# Reading a nanobody's interface with a LysR family regulator

The starting design is a nanobody whose three binding loops, CDR1, CDR2 and CDR3, lie against a mostly helical surface of a LysR family transcriptional regulator from Bacteroidota.

Target sequence: MGSKLLSEEIKFNYKIWLSTADDKGILGDGKWQILKAIEEHGSLVAATKALGITYRRTWGDLKKIEEMVGFAILDKERGGKDGGKSSLTPEGKRLVEAFDQFHIKMDQHMEAAFIEFRRMVNTRK

Starting nanobody: QVQLAETGGGLVQPGGARTLSCAASESYLSLGSWGWYRQAPGKPRELVAEITFYGTTNYGDSLKGRFTISRDNAANTVNLQMNNLAPEDTALYYCNAKVYRNGRRYNYWGQGTQVTVSS

Predicted starting complex, target first:
Amino acid sequence: MGSKLLSEEIKFNYKIWLSTADDKGILGDGKWQILKAIEEHGSLVAATKALGITYRRTWGDLKKIEEMVGFAILDKERGGKDGGKSSLTPEGKRLVEAFDQFHIKMDQHMEAAFIEFRRMVNTRK
Amino acid sequence: QVQLAETGGGLVQPGGARTLSCAASESYLSLGSWGWYRQAPGKPRELVAEITFYGTTNYGDSLKGRFTISRDNAANTVNLQMNNLAPEDTALYYCNAKVYRNGRRYNYWGQGTQVTVSS
Repeated sequence: MGSKLLSEEIKFNYKIWLSTADDKGILGDGKWQILKAIEEHGSLVAATKALGITYRRTWGDLKKIEEMVGFAILDKERGGKDGGKSSLTPEGKRLVEAFDQFHIKMDQHMEAAFIEFRRMVNTRK
Repeated sequence: QVQLAETGGGLVQPGGARTLSCAASESYLSLGSWGWYRQAPGKPRELVAEITFYGTTNYGDSLKGRFTISRDNAANTVNLQMNNLAPEDTALYYCNAKVYRNGRRYNYWGQGTQVTVSS
């Protein structure tokens, strides 16, 4: 009778980020969360307050991402008047949804791979 | 501490309907994707339905057209409407939320609610 080296209580984790061909990071799980928070809270200011992060740095990071992907992600903010309700462009919203779908598909594949990994570790011969 | 609280389980007659509800304890879970899974005795846990931040849904293969997932971000809840229930739908139903925060991915599970379809 064999014993299991990896119990059923052990789980796996992973991170996803996109980079250029020369390994410059573009967008990862962290910025993806920030984009969702912007959509949820209606502005970058409100989102950064809710997440406890700095507005100026976040704005700069998102602008760099826009330069790297070649399209606007944030709507133009209006100063001093009726502010916009949504802070993401249609392209920004599409990016968020596509990254959601990327995670969903990756979770499915990673679960299958982890089942095999655990089986291989626990198999004696 | 993150809590997902499922409600709506119980005994139901074949052909009947049920709505399961899941309430999340933390507001940041509204930024995640949500799902319902089920596990019958002796069988592996399987996907019933999942829903993205923007409301795009995916369903398990054997469940087409009978089950509908929806989310209410203001209420921090996700619901599963189940129609035309059959004995093979008898299972423990789990709420699931996947969210990224503080540099990590988190995959939270409720304790489950039992749905039993009498034969």

CDR1 meets the target around Lys36 and Glu40. CDR2 stretches from the target's Glu39 to Glu97 and Ile104, while CDR3 reaches its Tyr14, Gln33 and Asp107. Numbering is sequential along each chain and follows no antibody scheme.

All structures here are computed, so every effect on binding is a prediction and not a measurement. Each step makes one or more replacements in the baseline, the best design so far.

## The contacts along Lys36 and Glu40

Step 1. What happens when the binder's Phe53 changes to Glu? This CDR2 ring rests against the target's Lys36 and Glu39, and its backbone hydrogen bonds to Asp100.

Prediction: The variant is predicted to bind far more weakly, and it has no reliable placement. Glu probably removes useful packing while bringing negative charge to an acidic patch.

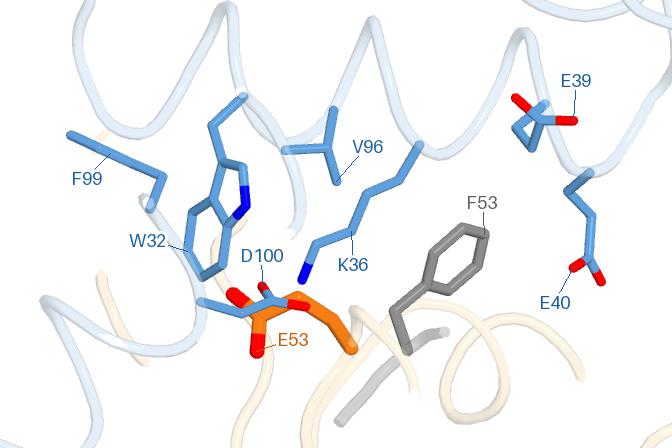
Phe53 to Glu is overlaid on the baseline pose near Lys36, Glu39 and Asp100, with the old side chain gray, the new one orange and target residues blue. The close-ups each come from a single predicted structure, whose polar contacts are dashed; only those that persist from model to model count as bonds in the text.

Step 2. How does the binder fare with Ser30 to Glu, Glu50 to Thr, Phe53 to Leu and Tyr100 to Glu together? Besides Phe53's contacts, this involves Ser30's hydrogen bond to the target's Glu40, Glu50's packing on Ile104, and Tyr100's contacts with Asp29, Gly30 and Gln33.

Prediction: Much weaker binding is expected, with no settled pose. The new glutamates may be repelled by the target's Glu40 and Asp29, though no replacement can be singled out.

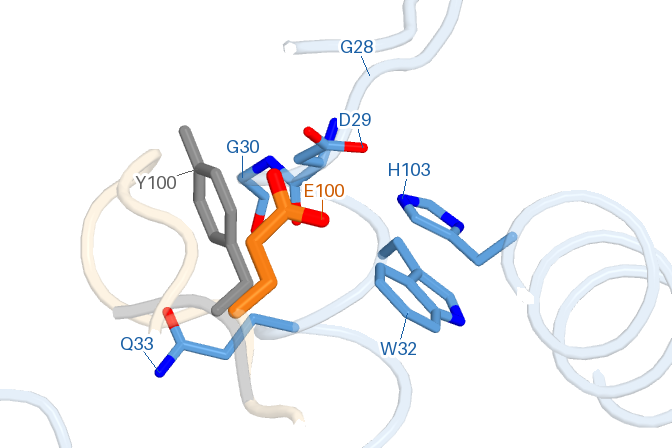
Tyr100 to Glu is overlaid on the baseline pose beside the target's Asp29, Gly30 and Gln33.

Step 3. What does Leu31 to Lys do in CDR1? The leucine lies against the target's Lys36, Ala37 and Glu40, with a backbone hydrogen bond to Lys36.

Prediction: This variant is predicted to bind far more weakly, and its position is uncertain. Lys could pair with Glu40, but losing nonpolar packing and adding charge beside Lys36 may matter more.

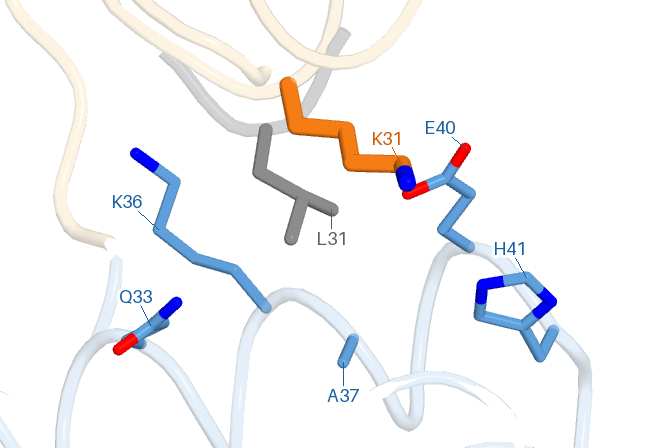
Leu31 to Lys is shown with the target's Lys36, Ala37 and Glu40.

Step 4. What follows from Phe53 to Gly, which removes the ring lying on the target's Lys36 and Glu39?

Prediction: Computed binding is much weaker, and no dependable pose emerges. Gly adds no charge, which suggests that the ring itself matters, although a floppier loop could contribute.

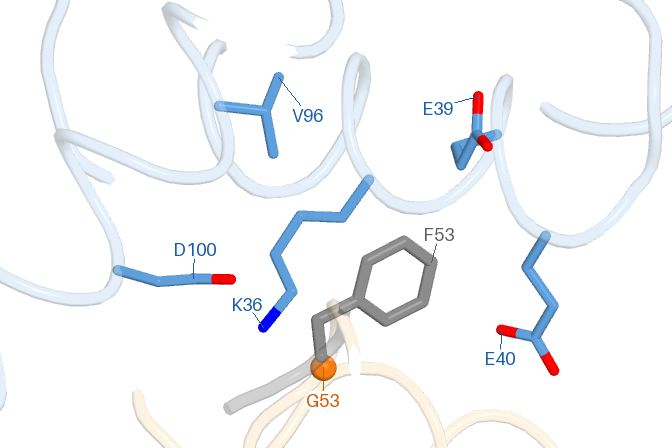
Phe53 to Gly is shown near the target's Lys36, Glu39 and Val96.

Step 5. And Phe53 to Tyr, which adds a hydroxyl to that same ring?

Prediction: The variant is predicted to bind more weakly. Tyr keeps the packing and hydrogen bonds to the side chain and backbone of the target's Glu40, but the backbone bond to Asp100 is gone. The new bonds may not repay the cost of stripping water from the hydroxyl.

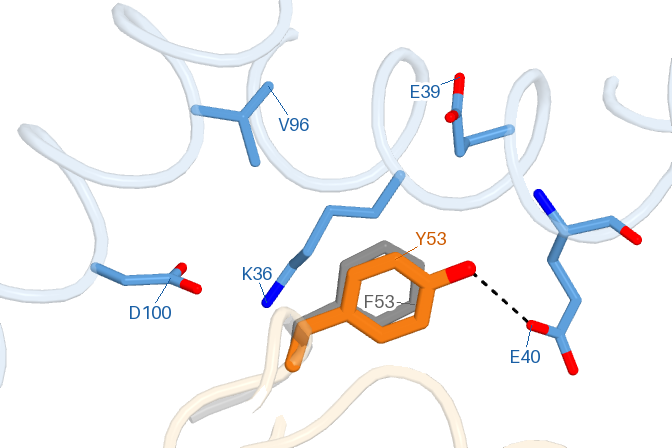
Phe53 to Tyr is shown with the target's Lys36, Glu39 and Glu40.

## CDR3 and the CDR2 contacts around Glu97

Step 6. What is the effect of Tyr100 to His? This CDR3 tyrosine covers the target's Asp29 and Gly30, and its backbone bonds to Gln33.

Prediction: Binding is predicted to stay about the same. His keeps the backbone bond and packs instead on the target's Tyr14, Trp32 and His103, while the binder's Thr52 stops packing on Glu97. The gains and losses seem to balance, and Tyr is kept.

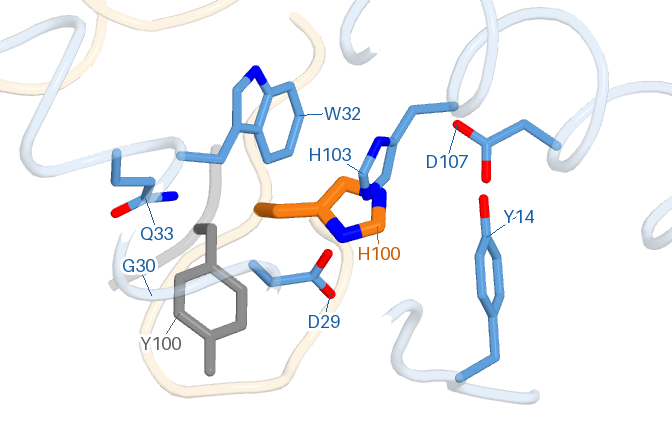
Tyr100 to His is shown among the target's Tyr14, Asp29, Trp32 and His103.

Step 7. What comes of Thr52 to Ser in CDR2? Thr52 hydrogen bonds to the target's Glu97 and packs against it and Asp100.

Prediction: Expected binding is essentially unchanged, so Thr stays. Ser only grazes the target's Asp100 and Ile104, suggesting that Thr52's contacts contribute little by themselves.

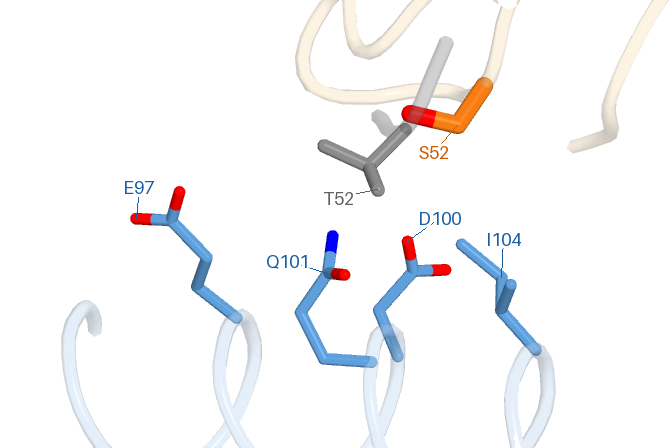
Thr52 to Ser is shown near the target's Glu97, Asp100 and Ile104.

Step 8. What if Phe53 to Asn, Tyr54 to Asn, Gly103 to Phe and Arg105 to Trp come together? Next to Phe53, the binder's Tyr54 bonds to the target's Glu39 and packs on it, Lys93, Val96 and Glu97. Gly103's backbone bonds to Lys15, while Arg105 lies on Tyr14 and His103 and forms a salt bridge with Asp107.

Prediction: The combination is predicted to bind far more weakly and lacks a trustworthy pose. Removing both CDR2 rings and the salt bridge could explain this, but the effects cannot be separated.

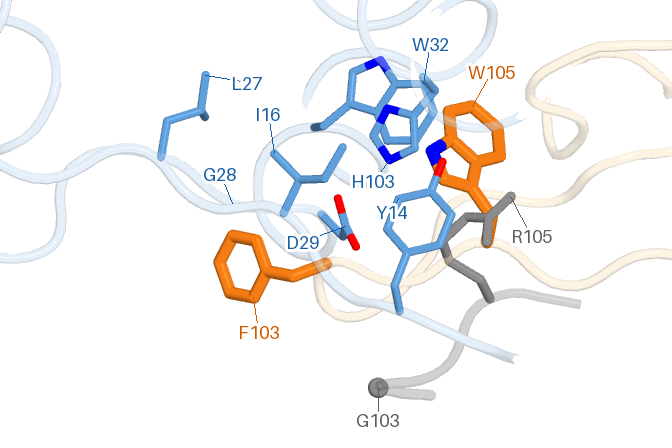
Arg105 to Trp and Gly103 to Phe are overlaid on the baseline pose near the target's Tyr14, Trp32 and His103.

Step 9. How does Tyr54 to Met play out, given the tyrosine's bond to the target's Glu39 and its packing around Val96?

Prediction: This design is predicted to bind more tightly and becomes the baseline. Met loses the hydrogen bond but packs on the same target residues, Glu39, Lys93, Val96 and Glu97. The binder's Phe53 gives up its bond to Asp100 and now touches Glu40, to which the binder's Asn73 also bonds. A flexible nonpolar chain may fit better against Val96 and the carbon stems of its charged neighbors.

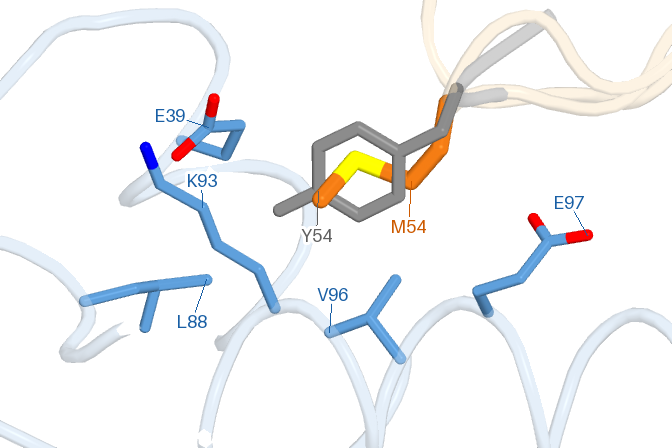
Tyr54 to Met is shown with the target's Glu39, Lys93, Val96 and Glu97.

## Across the three loops

Step 10. With Met54 in place, what do Ser30 to Tyr, Ser33 to Thr, Phe53 to His and Arg105 to Lys do? Ser30 bonds to the target's Glu40, and Ser33 has no steady partner. Phe53 lies on Lys36, Glu39 and Glu40, and Arg105 contacts Tyr14 and Asp107.

Prediction: Modelled binding is far weaker, with no clear placement. A more polar ring at 53 is one possible cause among several.

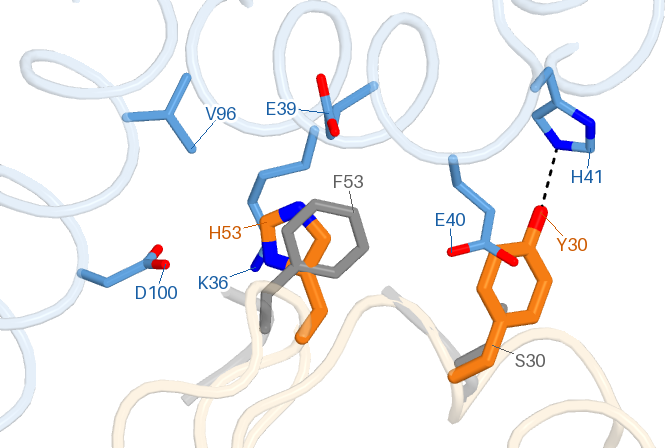
Phe53 to His and Ser30 to Tyr are shown near the target's Lys36, Glu39 and Glu40.

Step 11. What about Leu31 to Asn, Met54 to Asn, Tyr100 to His and Arg101 to Asn? Leu31 and Met54 cover the target's Ala37 and Val96 patches respectively, Tyr100 spans Asp29, Gly30, Trp32 and Gln33, and Arg101 brushes Gln33.

Prediction: The variant is predicted to bind much more weakly. The binder's Asn54, His100 and Asn101 hydrogen bond to the target's Glu97, Asp107 and Gln33 respectively, but Asn31 makes little contact, Asn54 leaves Val96, and Thr52 loses its bond to Glu97. Since His100 alone was neutral earlier, lost nonpolar packing is a likelier cause.

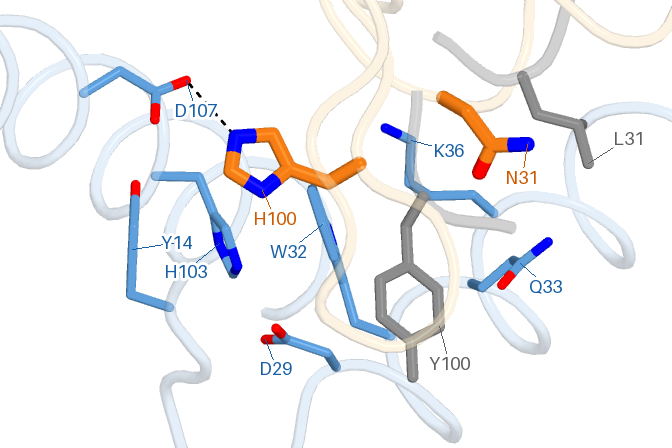
Tyr100 to His and Leu31 to Asn are shown with the target's Trp32, Gln33, Lys36 and Asp107.

Step 12. How do Ser30 to Ile, Thr52 to Ser, Phe53 to Leu and Arg101 to Lys combine? The original residues contact, in turn, the target's Glu40, Glu97, the Lys36 patch and, lightly, Gln33.

Prediction: Far weaker binding is predicted. Ile30 touches the target's Glu40 without bonding, Ser52 still bonds to Glu97, Leu53 misses Glu39, and Lys101 has no steady partner. Ser52 was tolerated earlier, so suspicion falls mainly on 30 and 53.

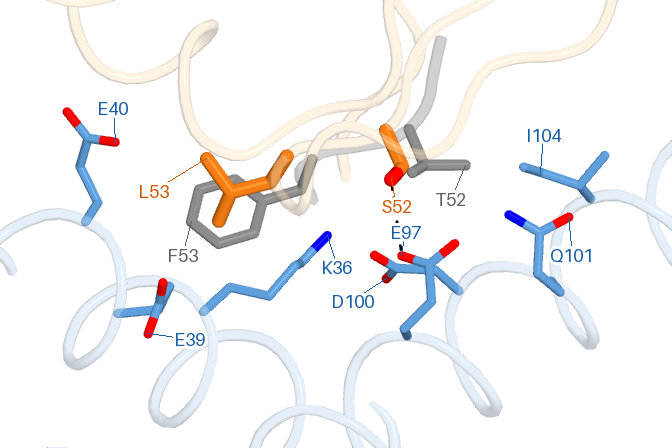
Phe53 to Leu and Thr52 to Ser are shown near the target's Lys36, Glu39, Glu40 and Glu97.

Step 13. What results from Phe53 to Trp, a larger ring against the target's Lys36, Glu39 and Glu40?

Prediction: The design is predicted to bind more weakly. Trp also reaches the target's Leu88 and Val96 and bonds to Glu40, but the binder's Ser30 loses its Glu40 bond and Met54 loses Glu39. The extra bulk probably displaces its neighbors.

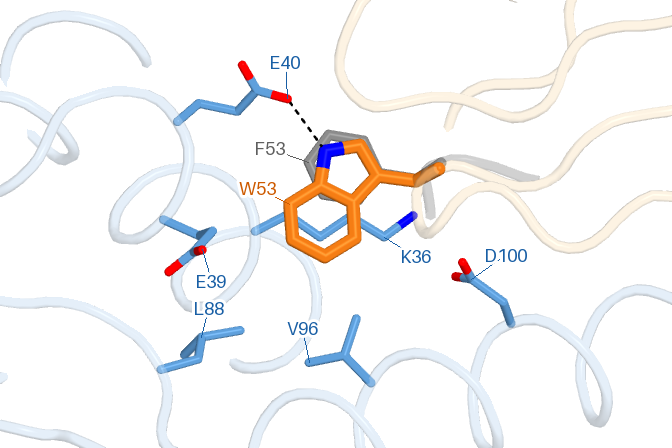
Phe53 to Trp is shown with the target's Glu39, Glu40, Leu88 and Val96.

Step 14. What do Thr57 to Ala, Tyr100 to Ser, Arg101 to Lys and Asn107 to Asp do together? The binder's Thr57 and Asn107 have no steady target contacts, Tyr100 covers the stretch around Trp32, and Arg101 skims Gln33.

Prediction: Tighter binding is predicted, and all four replacements enter the baseline. Ser100 keeps only the backbone bond to the target's Gln33, Lys101 still skims that residue, and Ala57 and the binder's Asp107 stay clear. The binder's Leu31 gains packing on Gln33 while Met54 loses Glu39. These contacts do not explain the gain.

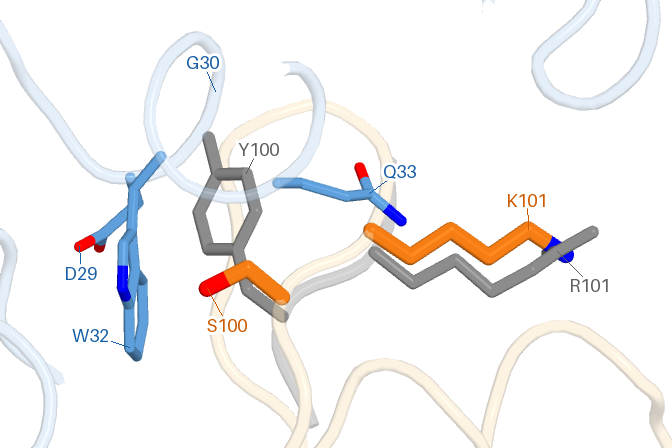
Tyr100 to Ser and Arg101 to Lys are shown near the target's Asp29, Trp32 and Gln33.

Step 15. What happens with Gly32 to Phe, at a CDR1 position that has no steady contact with the target?

Prediction: The variant is predicted to bind more tightly and becomes the baseline. Phe packs against the target's Trp32, Asp100, His103, Ile104 and Asp107, and the pose shifts. The binder's Leu29 now engages Lys36 and Ala37, while Leu31 loses packing and Ser30 loses its Glu40 bond. The ring probably fills an underused, partly aromatic hollow.

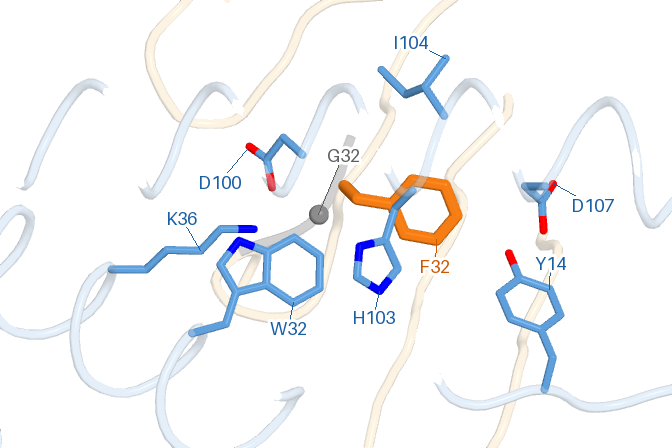
Gly32 to Phe is shown near the target's Trp32, His103 and Ile104, with the old binder overlaid on the new pose.

## The interface as a whole

The best design carries Gly32 to Phe, Tyr54 to Met, Thr57 to Ala, Tyr100 to Ser, Arg101 to Lys and Asn107 to Asp. It is predicted to bind far more tightly than the start, with a confidently modelled interface.

Final nanobody: QVQLAETGGGLVQPGGARTLSCAASESYLSLFSWGWYRQAPGKPRELVAEITFMGTANYGDSLKGRFTISRDNAANTVNLQMNNLAPEDTALYYCNAKVSKNGRRYDYWGQGTQVTVSS

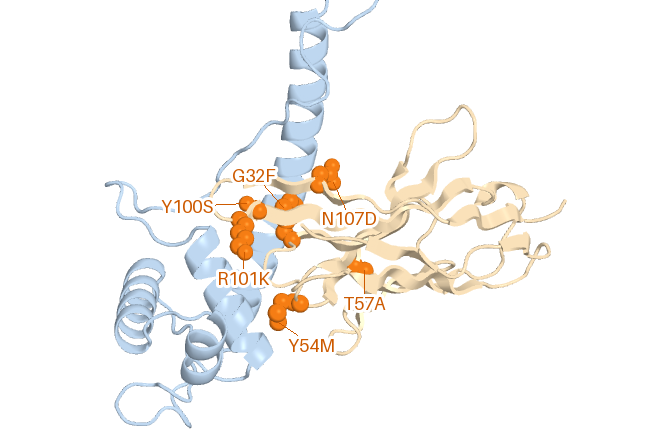
The final complex shows the target in pale blue and the binder in pale orange, with changed side chains as orange spheres.

The predictions favor nonpolar side chains fitted to this largely acidic surface: binder Phe32 against the target's Trp32, His103 and Ile104, Phe53 over Lys36 and Glu39, and Met54 by Val96. They also favor keeping Leu31 over Lys, while Leu29 covers Ala37 in the final pose.

Polar contacts surround this core. The binder's Thr52 and Thr56 bond to the target's Glu97, Ser100 bonds to Asp29, and Arg105 forms salt bridges with Asp107 and Glu111, although Arg105 is never tested alone. Position 52 tolerates Ser, and position 100 needs no ring.

The predictions argue against removing, enlarging or adding polarity to the Phe53 ring, and against trading packing for hydrogen bonds. Added negative charge near the target's acidic residues also calls for caution, and the binder's Asp107 remains a possible liability beside the target's Glu111.